# Nanobody design against a Paenibacillus SMI1/KNR4 family protein

A tryptophan sits on a helix of this target, with an aspartate about one turn away on either side. The protein is a member of the SMI1/KNR4 family from Paenibacillus, and the binder is a 126-residue nanobody. All structures and outcomes here come from computer predictions assessed at the interface, not from measurements.

Target sequence: MSIFTGLQRLQIQAYYDEEFLIEHRFSNGRGFPPSYIDYVKTLGYGRLCGVWNIHIPLGDHPDSWLHRYHDWRAWFDDVLESEEVLQEAALEPDGFPQLLEHAVPFASSEEDDLLVWDIQSPDKRGEFPIYALNLRTWGNFRYAAPDLYSFVEALLDRERVKSILGTHRTPFPYTFEPF

Starting nanobody: QVQLVETGGGLVQPGGSLRLSCTASGFTLRDLDTRWVRQAPGKGLEWLSGIEAEDGTITYADSVKGRFTISRDNAKNTLYLQMNSLQPDDTAVYFCAAIRMLRDPGGRRFPVLYYWGQGTQVTVSS

The predicted pose of the binder on its target:
Amino acid sequence: MSIFTGLQRLQIQAYYDEEFLIEHRFSNGRGFPPSYIDYVKTLGYGRLCGVWNIHIPLGDHPDSWLHRYHDWRAWFDDVLESEEVLQEAALEPDGFPQLLEHAVPFASSEEDDLLVWDIQSPDKRGEFPIYALNLRTWGNFRYAAPDLYSFVEALLDRERVKSILGTHRTPFPYTFEPF
Amino acid sequence: QVQLVETGGGLVQPGGSLRLSCTASGFTLRDLDTRWVRQAPGKGLEWLSGIEAEDGTITYADSVKGRFTISRDNAKNTLYLQMNSLQPDDTAVYFCAAIRMLRDPGGRRFPVLYYWGQGTQVTVSS
Repeated sequence: MSIFTGLQRLQIQAYYDEEFLIEHRFSNGRGFPPSYIDYVKTLGYGRLCGVWNIHIPLGDHPDSWLHRYHDWRAWFDDVLESEEVLQEAALEPDGFPQLLEHAVPFASSEEDDLLVWDIQSPDKRGEFPIYALNLRTWGNFRYAAPDLYSFVEALLDRERVKSILGTHRTPFPYTFEPF
Repeated sequence: QVQLVETGGGLVQPGGSLRLSCTASGFTLRDLDTRWVRQAPGKGLEWLSGIEAEDGTITYADSVKGRFTISRDNAKNTLYLQMNSLQPDDTAVYFCAAIRMLRDPGGRRFPVLYYWGQGTQVTVSS
């Protein structure tokens, strides 16, 4: 039983584009990681843990994974073209320019956090390391979790949430609210 | 707790009018870009109109310009769509959306987060 099953309430599953979820491939030839696939199939479109929007495939919906991915990549590409801004990003402990070049954004929060996958570092399960950054302070990535299961666990833990998102943060609620 | 709720849909004859309302709970519409969007049977989503949070700029799709009017009452935290001269091809489910925008380092705005309503049915039929 995954951590996502405990988040299901009596809610009806929302629509998602299953063909895209299964068939999409990143630049490295790999598909979506298993924990994300499980998340989409188990929970769907909704607010995770109070503030998080895990972007899922929704066809032509503006909040669809593909549209949100293109929005964020356009921003990262603008950053990569600005030497001054890129040098600031490269100075953070966990952030580095090569990560920004290949990062695949997949989630955001109402507190302006962003999650990305480092698709250059797949594990044997086909999972990608997850990094977090805050868009207001922009320019640093903090290693967050090896998969989405572990990320949700980290959100609920006092010490892990501070390590990932900052020392002023507190644990998030264990909830899922469909949109 | 956080939601958008549309009301005001229904059945109307060609040439008629309807006013749609969209009320937000748990967040303030004034701080968000707001939009009306519709989905006709068997078709994709069609953007209709929007209000930009920063300067109040209002825009319309060509298909509804002159017939539809978007407005917002910040005191009631409500977005409106006044629809006049309705025709059968305006039949659709109408959604409101509120969007949190950020600026990139180059100054462009892009969406971070969407809030969507459940939609309200508008049917224009003789």

Residues are numbered sequentially along each chain, without an antibody numbering scheme. The target's tryptophan is W75, flanked by D71 and D78, and the site extends over nearby strands and loops. The starting design has no reliably predicted placement on the target and serves as the initial running best.

## 1. R100H and R103M

This mutant replaces two arginines in the binder's CDR3 loop, neither with assignable contacts. It ranks worse than the start. Its placement is also uncertain, so contacts cannot explain the loss or divide it between the swaps.

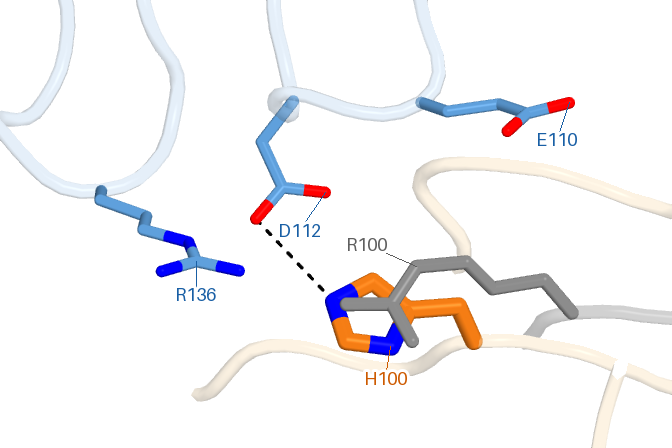
R100H is shown with the old side chain in gray, the new one in orange, and target E110, D112 and R136 in blue. Only one of the repeated predictions is pictured each time, with dashes for its possible hydrogen bonds; the description keeps to bonds found in a majority of the models.

## 2. P111Y

Tyrosine replaces a CDR3 proline whose partners are unknown. Computed binding goes down. The nanobody still has no dependable position, which leaves the cause open.

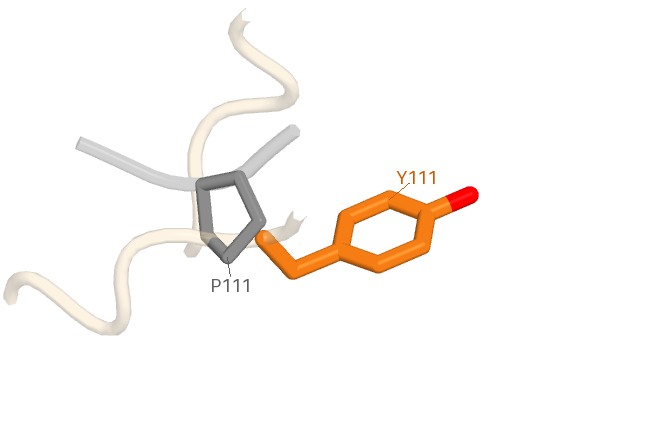
P111Y is shown with the old binder overlaid on the new pose and no target residue near enough to draw.

## 3. P105Y

Another CDR3 proline without defined contacts becomes tyrosine. The swap is expected to hurt. Again the modelled complex is too uncertain to supply a reason.

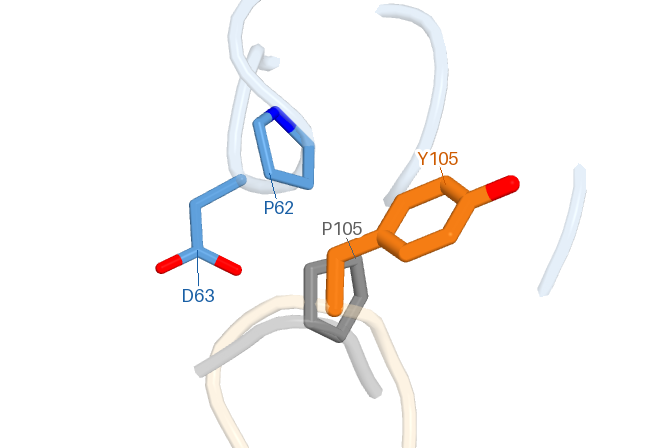
P105Y appears beside target P62 and D63, with the old binder overlaid on the new pose.

## 4. D104S and F110L

In CDR3, an aspartate becomes serine and a phenylalanine becomes leucine; neither old residue has established partners. The predicted gain is large, and this mutant becomes the running best.

The nanobody now has a defined placement. Its S104 lies against target W75 and hydrogen-bonds to D78, while its L110 rests on target D71 and W75. An aspartate at 104 would plausibly repel this acidic helix, whereas a small, neutral hydroxyl can bond to it. This comparison alone cannot apportion credit between the swaps.

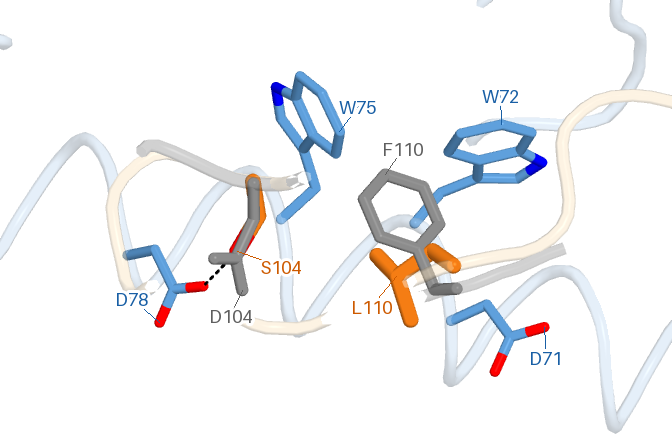
F110L and D104S are shown with target D71, W72, W75 and D78.

## 5. R103F and S104R

These CDR3 swaps replace R103, which only grazes target W75, and S104, which contacts both W75 and D78. The mutant ranks worse.

F103 finds no lasting partner, and R104 reaches to target W138 and the backbone of L135. Binder L110 adds contact with target W72, but binder P105 leaves W75, V79 and V85. Arginine may be too long for the serine's place against the helix, though F103 could also contribute.

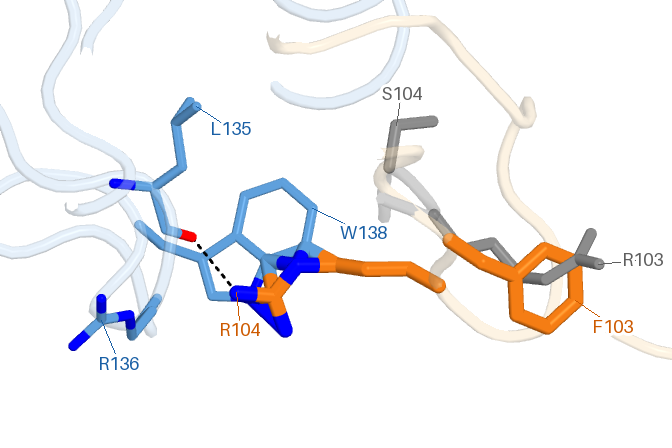
S104R and R103F appear with target L135, R136 and W138, with the old binder overlaid on the new pose.

## 6. L113I

Isoleucine replaces a CDR3 leucine that touches target R47, N53, S109 and E110. Computed binding goes up, and L113I joins D104S and F110L in the running best.

I113 keeps only target S109 and E110, so added contact does not explain the gain. Isoleucine branches close to the backbone and may favor an extended conformation that suits this stretch of the loop.

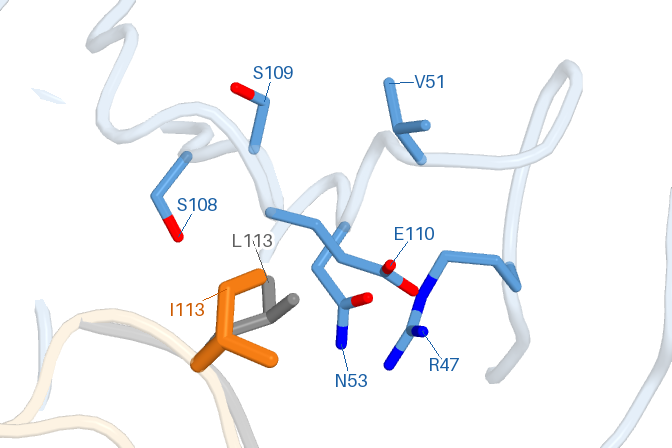
L113I is shown among target R47, V51, N53, S108, S109 and E110.

## 7. R108K and Y114H

Both swaps lie in CDR3. R108 touches target A74 and forms a salt bridge with D78, while Y114 lies against target P62 and D63 and hydrogen-bonds through its backbone to R47. The result is a large predicted loss.

K108 keeps the salt bridge but leaves target A74, and H114 holds no stable contact. The nanobody shifts, bringing framework L45 and F95 against target P62 and breaking the backbone bond from binder P111 to target R68. Losing the tyrosine's anchorage is a plausible cause, although neither swap is isolated.

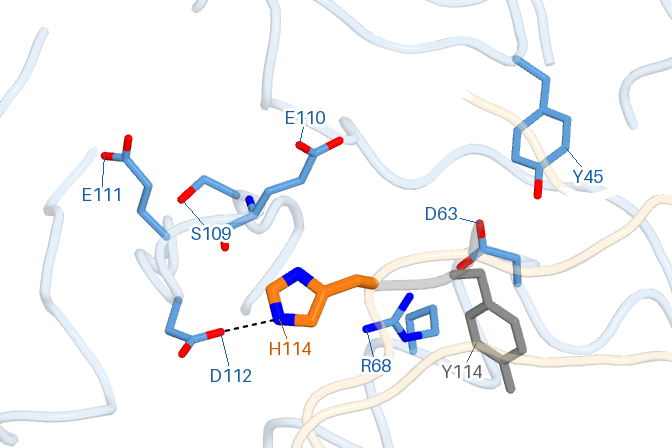
Y114H is shown with target Y45, D63, R68, S109, E110, E111 and D112.

## 8. P105W and Y114R

Tryptophan replaces CDR3 P105, which nestles against target W75, V79 and V85, and arginine replaces Y114 beside target P62 and D63. This mutant ranks far worse.

Its placement can no longer be predicted reliably. Both swaps remove rings that fit against the target, so either or both could be responsible.

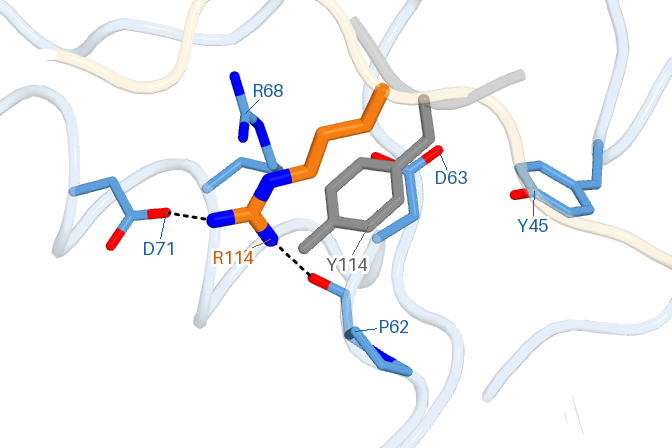
Y114R appears with target Y45, P62, D63, R68 and D71.

## 9. E52D

This swap shortens an acidic CDR2 residue that has no consistent target partner. Computed binding is essentially unchanged, and the running best keeps E52. The aspartate also stays unengaged, which probably explains the indifference.

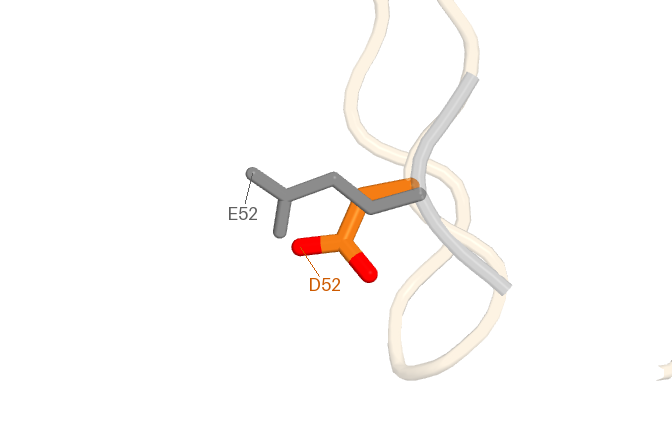
E52D is shown with no target residue close enough to draw.

## 10. R103L and L110F

In CDR3, leucine replaces R103 at the edge of target W75, and phenylalanine returns in place of L110, which contacts target D71 and W75. The mutant ranks about level with the running best and is not carried forward.

L103 only brushes target W75, while F110 keeps leucine's partners and adds target A74. Since phenylalanine seems acceptable here, D104S probably supplies most of the gain in mutant 4.

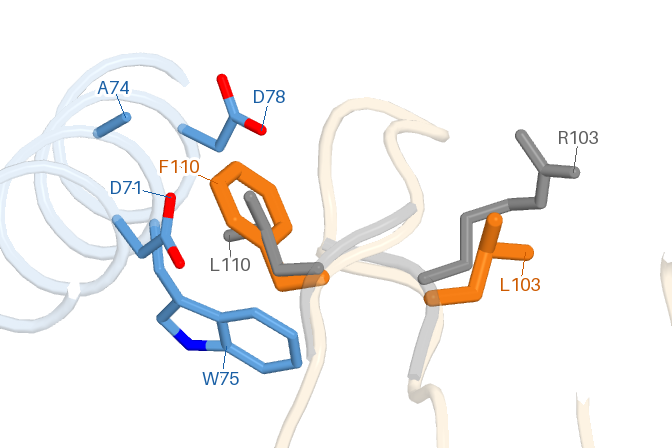
L110F and R103L are shown with target D71, A74, W75 and D78.

## 11. L102H and Y114N

Polar residues replace two CDR3 side chains: L102, which touches target W75, D112 and L135, and Y114, which meets target P62 and D63. Computed binding falls sharply.

H102 hydrogen-bonds to target D112 and touches W138, but gives up W75 and L135. N114 retains only the backbone bond to target R47. Binder S104 also loses its bond to target D78, and binder P105 leaves W75 and V79. The new polar contact apparently cannot repay the lost packing, though each swap's share is unknown.

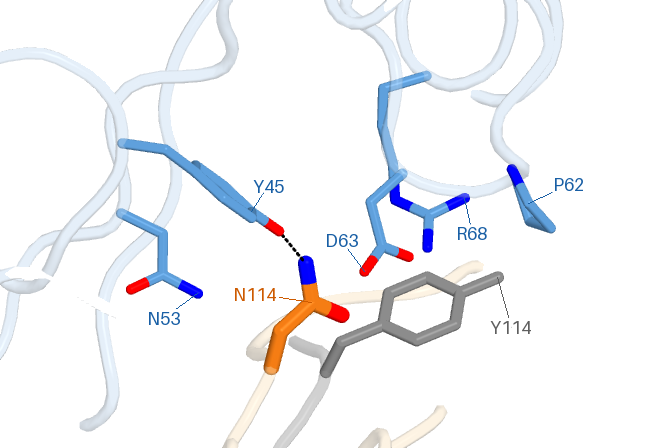
Y114N appears with target Y45, N53, P62, D63 and R68.

## 12. T28S

Serine replaces a CDR1 threonine that makes no sustained contact. The ranking hardly moves, and T28 stays.

S28 likewise remains outside the interface. Elsewhere, binder P105 meets target W138 and binder Y115 hydrogen-bonds to target E110, without a clear predicted benefit.

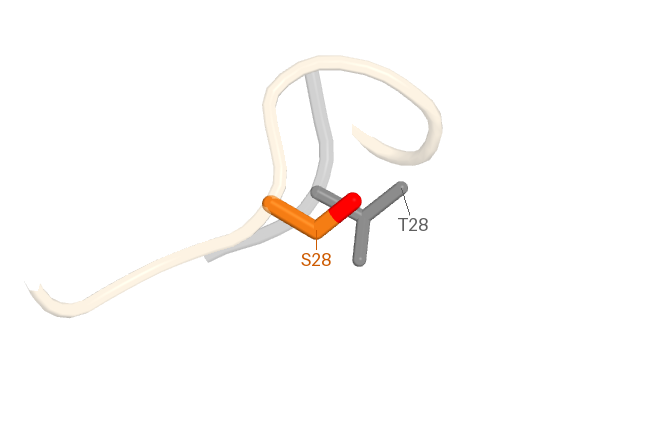
T28S is shown with no target residue within drawing range.

## 13. L110Y

Tyrosine takes the place of the CDR3 leucine lying against target D71 and W75. The swap brings a predicted loss.

Y110 keeps those partners, adds target A74 and hydrogen-bonds to D78. Meanwhile, binder R108 loses both its A74 contact and its D78 salt bridge. Because phenylalanine is tolerated in mutant 10, the likely problem is the hydroxyl competing with the arginine for that aspartate.

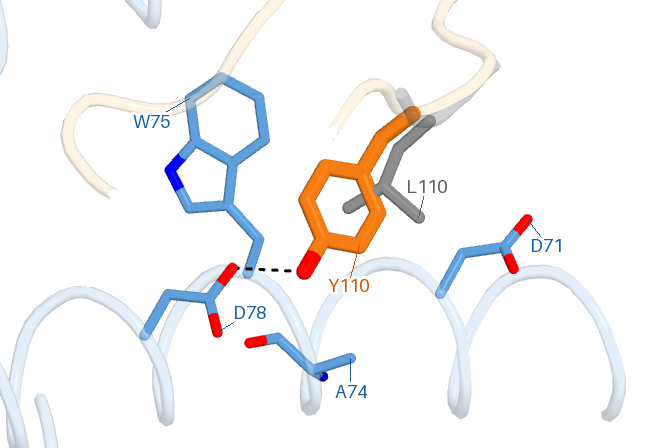
L110Y is shown with target D71, A74, W75 and D78.

## 14. P111D and I113Y

This CDR3 pair replaces P111, which rests on target R68 and D71, and I113, which touches target S109 and E110. Together the swaps are expected to hurt badly.

D111 keeps the backbone bond to target R68 but loses proline's packing. Y113 spreads over target V51 to N53 and S108 to E110, hydrogen-bonding to the V51 backbone. However, binder L102 and P105 leave target W75, and binder Y114 loses its bond to R47. The bulky tyrosine may displace the loop, the new aspartate may repel target D71, or both.

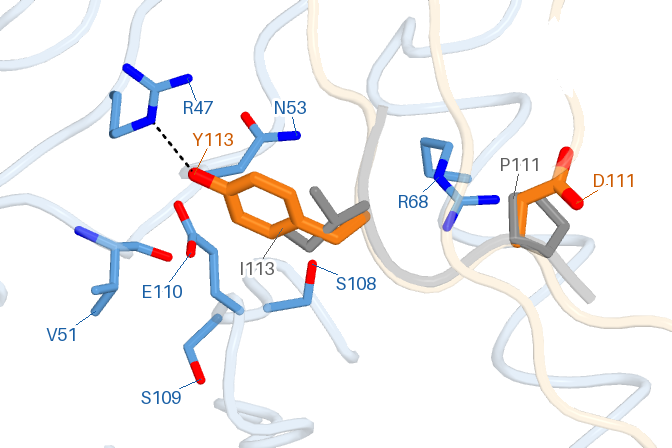
I113Y and P111D appear with target R47, V51, N53, R68, S108, S109 and E110.

## 15. Y115W

Tryptophan replaces the CDR3 tyrosine beside target E110. Predicted binding holds about steady, so Y115 remains.

W115 preserves the contact and adds a hydrogen bond to the same glutamate. Such a bond may gain little if it merely replaces one with water.

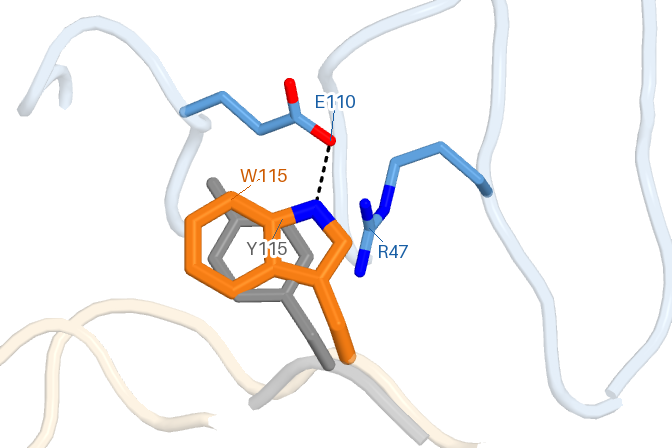
Y115W is shown with target R47 and E110.

## 16. E52D and R103L

This mutant combines swaps at the unengaged E52 in CDR2 and at R103 in CDR3, which skims target W75. It ranks about the same, and neither swap is kept.

Neither new residue holds a contact, although binder P105 picks up target W138. Both edited positions appear peripheral.

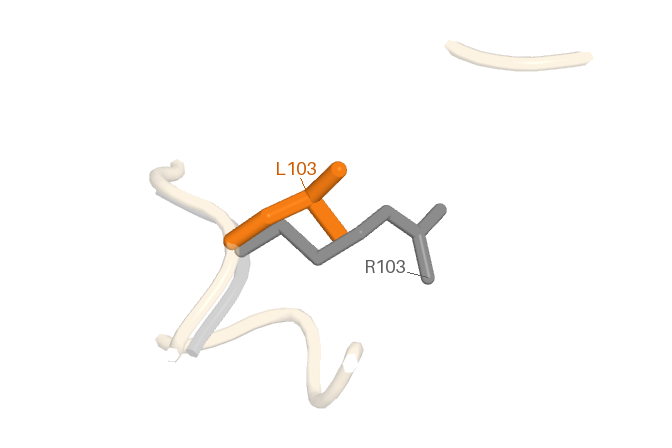
R103L is shown with no target residue near enough to include.

## The overall best design

Mutant 6, carrying D104S, F110L and L113I, is the overall best. It ranks far better than the start and has a confidently predicted interface.

Final sequence: QVQLVETGGGLVQPGGSLRLSCTASGFTLRDLDTRWVRQAPGKGLEWLSGIEAEDGTITYADSVKGRFTISRDNAKNTLYLQMNSLQPDDTAVYFCAAIRMLRSPGGRRLPVIYYWGQGTQVTVSS

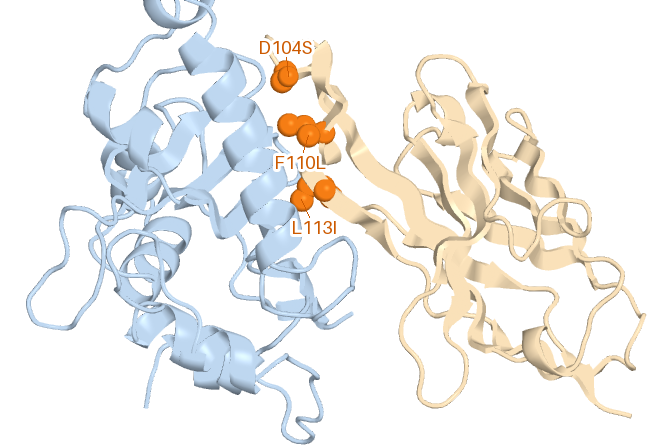
The whole final complex shows the target in pale blue, the binder in pale orange, and side chains that differ from the start as orange spheres.

## What this target wants from a binder

The predictions favor a CDR3 that surrounds target W75 with compact side chains: L102, S104, P105 and L110. Position 104 appears to need a small, neutral residue that can hydrogen-bond to target D78, while binder R108 supplies the salt bridge. Position 110 accepts leucine or phenylalanine.

Further along, binder P111, V112 and Y114 make backbone hydrogen bonds to target R68, S108 and R47, respectively. Isoleucine is preferred over leucine at 113, and only tyrosine, among the residues tried at 114, holds target P62 and D63. Binder R100 pairs with target D112, and framework L45 and W116 cover the target's loops around Y45, H61 and P62, though their individual contributions are untested.

The predictions argue against aspartate or arginine at 104, tyrosine at 110, histidine at 102, aspartate at 111, bulky aromatics at 105 or 113, and replacing Y114. Most of these warnings rest on paired swaps. Conservative changes at 28, 52 and 115 make little difference. Above all, the predictions disfavor new contacts that cost the binder its hold on target W75 and D78.